# Mutations in a nanobody against the flagellar secretion chaperone FliS

The starting design is a nanobody modelled against helices of FliS from an unclassified Spirochaetota bacterium.

Target sequence: MDKENILHYRETQIKTASKGKLIVILYDGLLRFLDIALENIPKKKYDVVNNNIIKAQDIITELIMSLNMDAGDISQKLFSIYTFFNKMLIEGNMKKDPKPIIFVRKMAAELRDAWNQIANKGGTPDIEDMKKDGGIDVAG

Starting nanobody, numbered sequentially: QVQLVESGGGLVQPGGRLRLSCAASGFTFNKLFIQWYRQSPGTERELVAAIVVKFGLTDYGDSVKGRFTISRDNAKTTVYLEMNSLKPEDTATYYCSALLLDTRYWGRGTQVTVSS

Binder F33, V52, F55 and L57 cover a largely hydrophobic patch around target L22, I25 and L26. Binder Q35 and R104 hydrogen-bond to target S18, while binder E44, K54, D59 and D102 form salt bridges with target R10, E62, K21 and K19, respectively.

All structures and effects here are model predictions, untested by experiment. Each mutant is compared with the parent sequence, the best design up to that point. Mutations are always in the binder.

## F33->M and F55->Y

The F33->M and F55->Y pair seems to hurt predicted binding badly. In the parent, F33 lies against target S18, K21, L22 and I25, and F55 against target L26, D58, I59 and E62. The mutant cannot be placed reliably, so contacts cannot explain the loss.

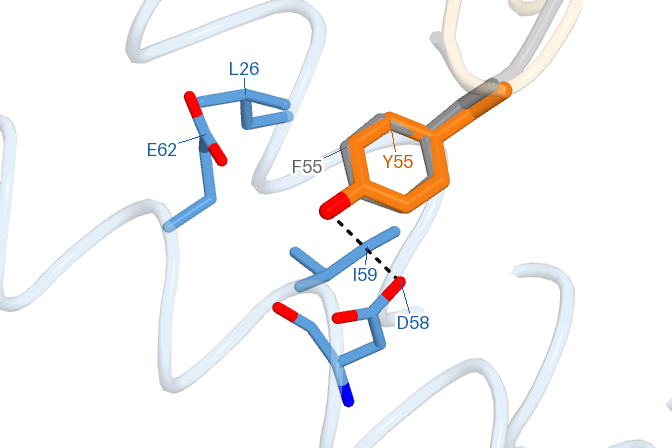
F55->Y by target L26, D58, I59 and E62, with the old side chain gray, the new one orange and target residues blue. Dashes in these pictures mark polar contacts in a single prediction; the text goes by what most predictions agree on, which may be fewer bonds.

## V52->I and D102->N

Against the parent sequence, V52->I with D102->N is predicted to be weaker. The larger I52 adds target L26 to its contacts with L22 and I25, but binder L57 loses target I25. Neutral N102 only grazes target K19, and the missing salt bridge may outweigh any added packing.

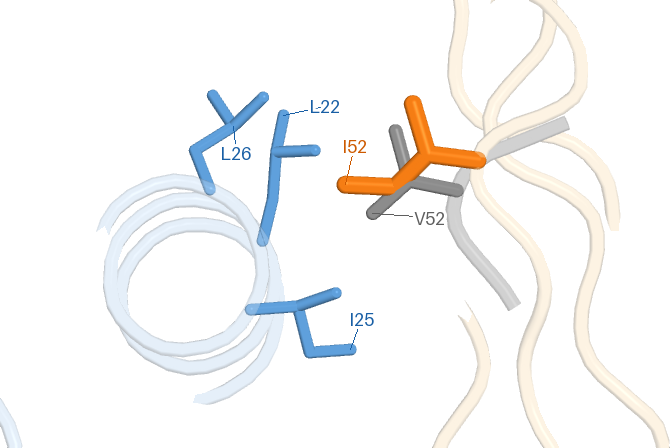
V52->I beside target L22, I25 and L26.

## T58->A and R104->Y

Given T58->A and R104->Y, the model expects improved binding. Y104 keeps the hydrogen bond to target S18 and adds packing against K15 and S18. Removing a positive charge near target lysines may also help. Binder position 58 skims target I25 either way, and binder L57 loses target L26. Both mutations are carried forward.

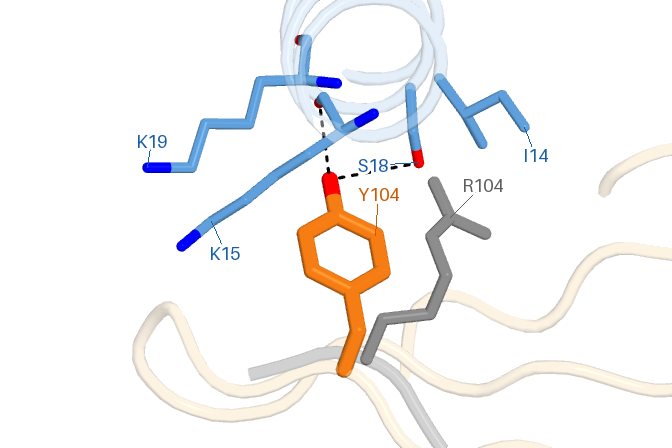
R104->Y among target I14, K15, S18 and K19.

## V52->L and Y104->A

Following V52->L and Y104->A, predicted binding is much weaker. L52 trades target I25 for L26, and A104 keeps no steady hold on the target. Alanine is probably too short to replace the ring against target K15 and S18, though either mutation could contribute.

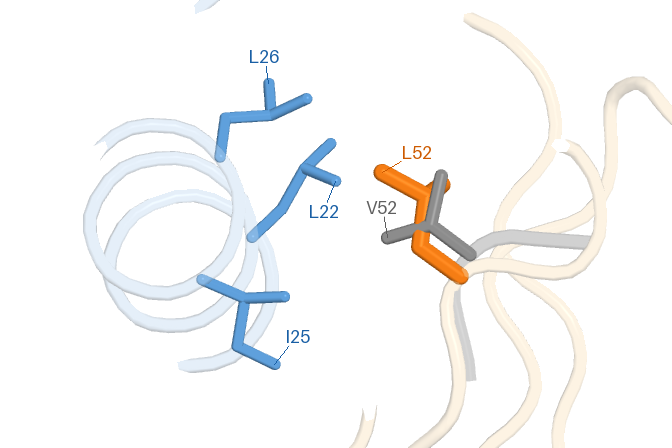
V52->L beside target L22, I25 and L26.

## F55->Y and L57->V

With F55->Y and L57->V in place, the modelled binder falls far short of the parent sequence. Y55 hydrogen-bonds to the backbone of target D58 but loses E62, while V57 adds target I25 to its contact with G29. Binder D59 now lies near target D28, where like charges may repel and offset these gains.

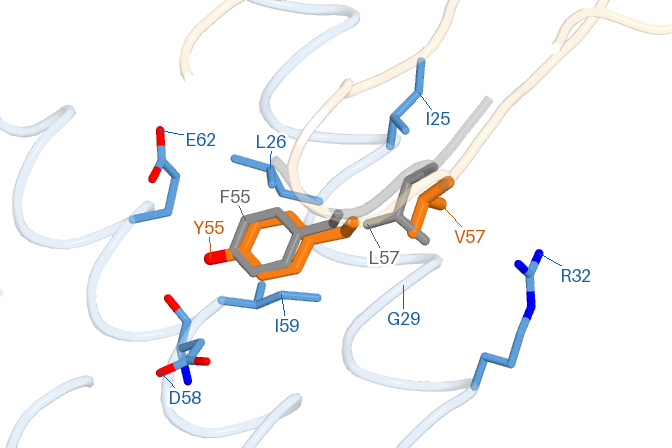
F55->Y and L57->V with target I25, L26, G29, R32, D58, I59 and E62.

## F33->V and Y104->V

The F33->V and Y104->V pair seems to cost a great deal of predicted affinity. V33 keeps target L22 but loses K21 and I25, and V104 keeps target K15 but loses S18. Binder L99 picks up target S18, yet the small valines probably leave too much surface uncovered.

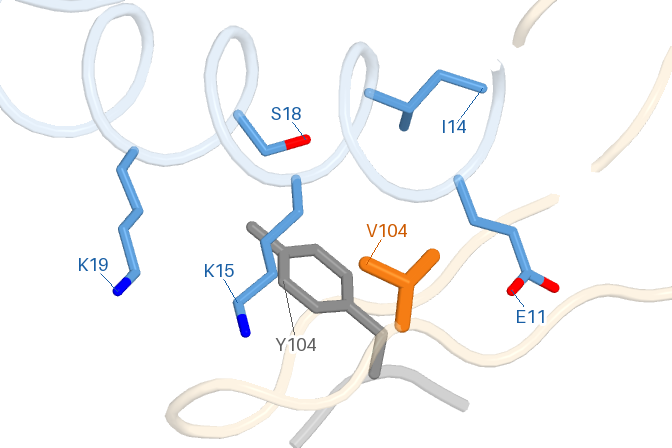
Y104->V near target E11, I14, K15, S18 and K19.

## F33->L and F55->T

Relative to the parent sequence, F33->L with F55->T is computed to be far weaker. The rings that covered target L22, I25, L26 and I59 are gone, and no dependable binding arrangement emerges. Lost hydrophobic surface is a plausible cause, but there are no mutant contacts to check.

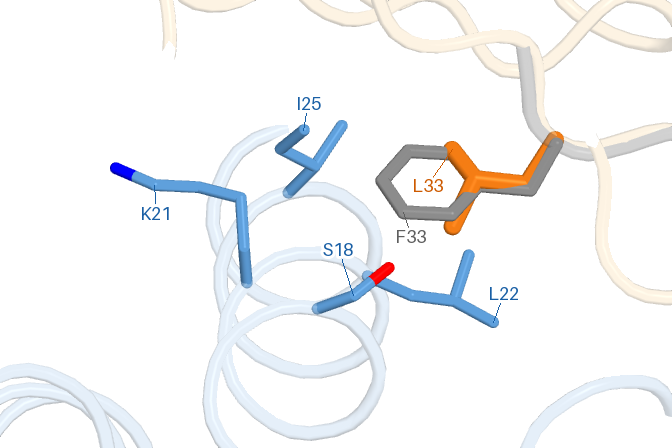
F33->L by target S18, K21, L22 and I25, with the mutant laid onto the parent's pose.

## Q35->M and F55->E

Given Q35->M and F55->E, the model expects diminished binding. M35 rests against target S18 without glutamine's hydrogen bond, which binder Y37 now supplies. E55 gives up the ring's packing and brings a negative charge near target D58, a likely penalty. Binder V52 also loses target L22.

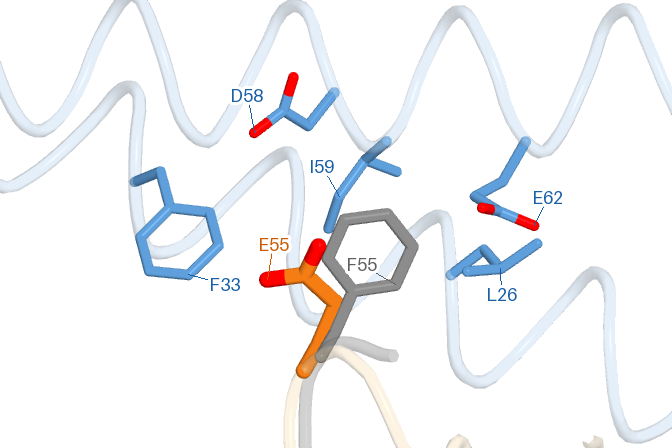
F55->E with target L26, F33, D58, I59 and E62.

## I34->M and Y104->L

Following I34->M and Y104->L, the binder is predicted to bind much more strongly. L104 leaves target S18 and settles against I14 and K15, while binder W106 gains a hydrogen bond to target E11. Leucine may suit the nonpolar surface of an isoleucine and a lysine's carbon chain. Position 34 has no steady target contact before or after, but could act indirectly. Both mutations join the parent sequence.

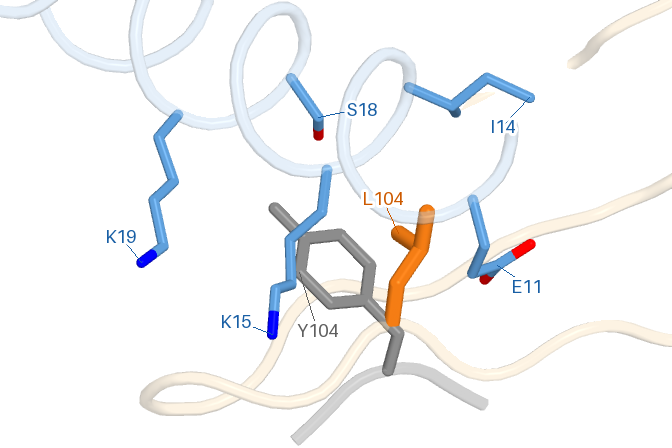
Y104->L among target E11, I14, K15, S18 and K19.

## D102->Y and L104->F

With D102->Y and L104->F in place, the model has the binder greatly underperforming the parent sequence. Y102 keeps a backbone hydrogen bond to target K15 but loses the salt bridges D102 makes with K15 and K19. F104 adds target S18 to I14 and K15, while binder W106 loses its bond to target E11. Extra packing apparently cannot replace these polar links.

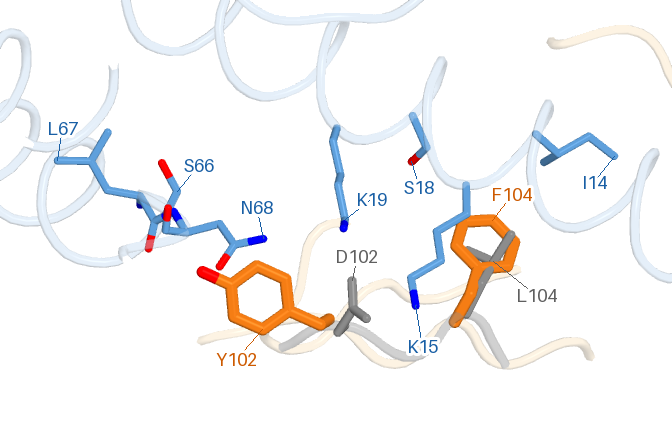
L104->F and D102->Y with target I14, K15, S18, K19, S66, L67 and N68.

## Q35->H and L99->N

The Q35->H and L99->N pair seems to weaken predicted binding sharply. H35 preserves the hydrogen bond to target S18. N99 also bonds to that serine, giving up leucine's packing against target K19. Covering the lysine's carbon chain may matter more than another polar contact.

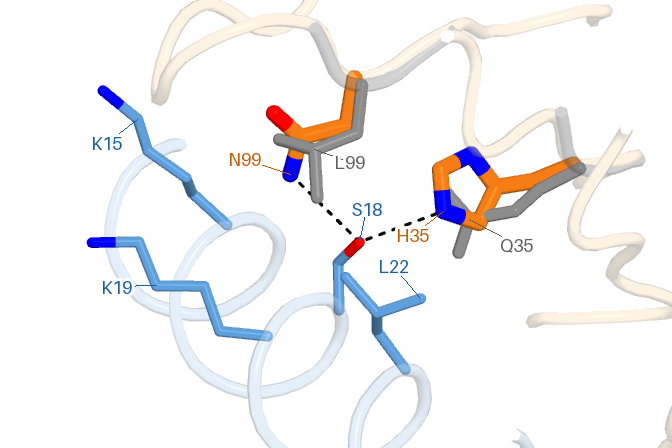
L99->N and Q35->H around target K15, S18, K19 and L22.

## F55->R and L57->M

Beside the parent sequence, F55->R with L57->M is predicted to be much weaker. The binder sits differently: R55 leaves the patch around target L26 and I59 to touch M69 and hydrogen-bond to the backbone of L67. M57 moves from target G29 to M69 and F79. The original patch may accommodate a long, charged side chain poorly.

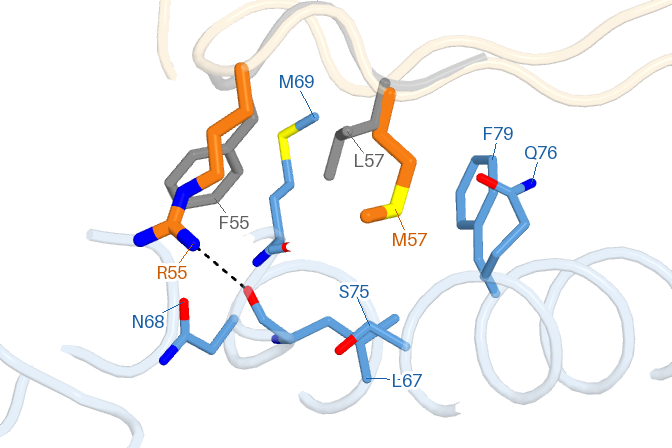
F55->R and L57->M near target L67, N68, M69, S75, Q76 and F79, with the old binder laid onto the new pose.

## A58->T and T103->V

Given A58->T and T103->V, the model expects essentially unaltered binding. Restored T58 only brushes target I25, as alanine does, and position 103 still has no steady target contact. Binder L57 regains target I25 without evident benefit. Both mutated positions look peripheral, and the parent sequence is kept.

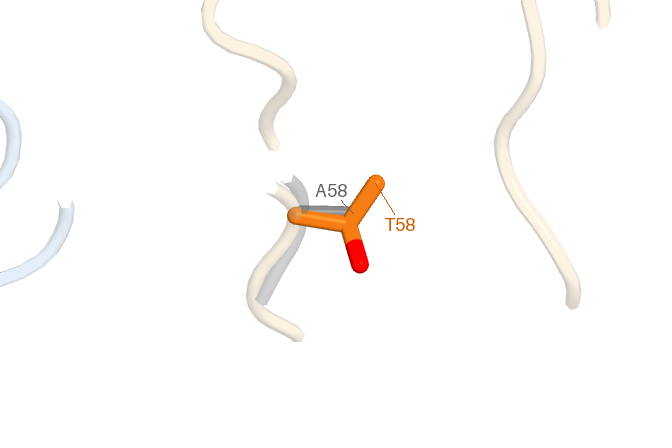
A58->T, with no target residue close enough to be drawn.

## F33->A and F55->L

Following F33->A and F55->L, predicted binding drops steeply. A33 retains only target L22, L55 loses target L26 and D58, and binder V52 comes away from target L22 and I25. Binder L57 gains target I59, while binder D59 packs against target K21 but nears the like-charged D28. Shrinking both side chains seems to loosen the whole hydrophobic cluster.

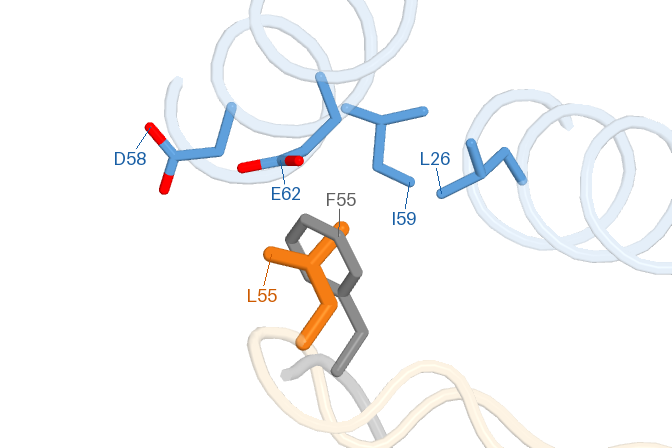
F55->L by target L26, D58, I59 and E62.

## V52->L and D102->S

With V52->L and D102->S in place, the binder is expected to fall well below the parent sequence. L52 again exchanges target I25 for L26. S102 keeps the backbone hydrogen bond to target K15 but has no charge to pair with K15 or K19. Either change could drive the loss.

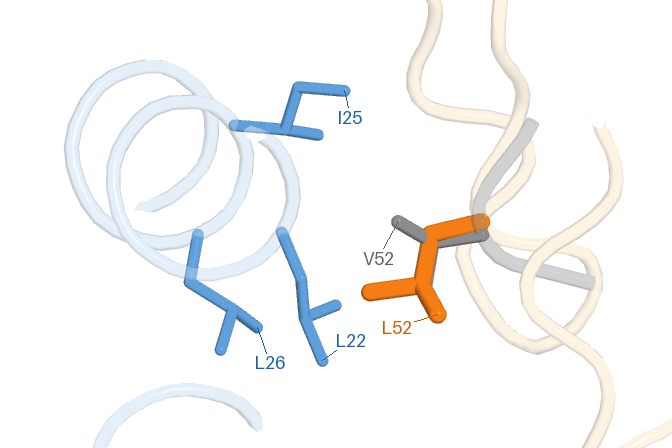
V52->L beside target L22, I25 and L26.

## The resulting design

The best design carries I34->M, T58->A and R104->L. It is predicted to bind far better than the start, with a confidently modelled interface.

Final sequence: QVQLVESGGGLVQPGGRLRLSCAASGFTFNKLFMQWYRQSPGTERELVAAIVVKFGLADYGDSVKGRFTISRDNAKTTVYLEMNSLKPEDTATYYCSALLLDTLYWGRGTQVTVSS

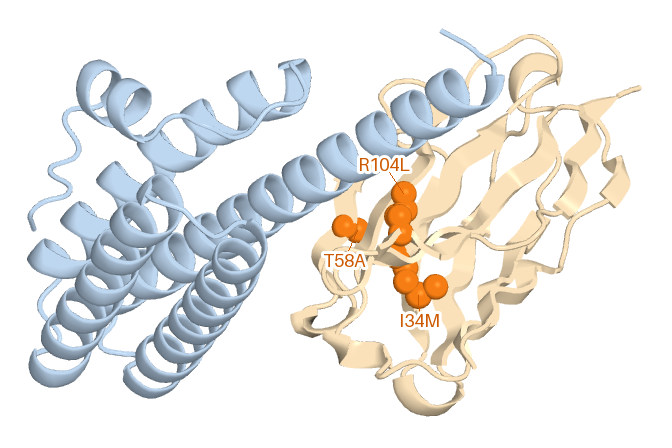
The final complex, with the target pale blue, the binder pale orange and side chains that differ from the start as orange spheres.

## What FliS wants from a binder

Mutations always come in pairs here, so preferences at single positions are inferences. The predictions favor phenylalanine at binder 33 and 55, with a compact valine at 52, covering target L22, I25, L26 and I59. Every mutant altering any of these fares worse.

They also favor leucine at binder 104 against target I14 and K15, alongside binder W106 bonding to target E11, and leucine at binder 99 against target K19. Aspartate at binder 102 pairs with target K15 and K19. Binder Q35 bonds to target S18, while the unvaried binder K54 and D59 pair with target E62 and K21. Binder 58 and 103 appear tolerant.

The models argue against shrinking the aromatic anchors, charging position 55, enlarging 52, neutralizing 102, or trading nonpolar packing for an extra hydrogen bond.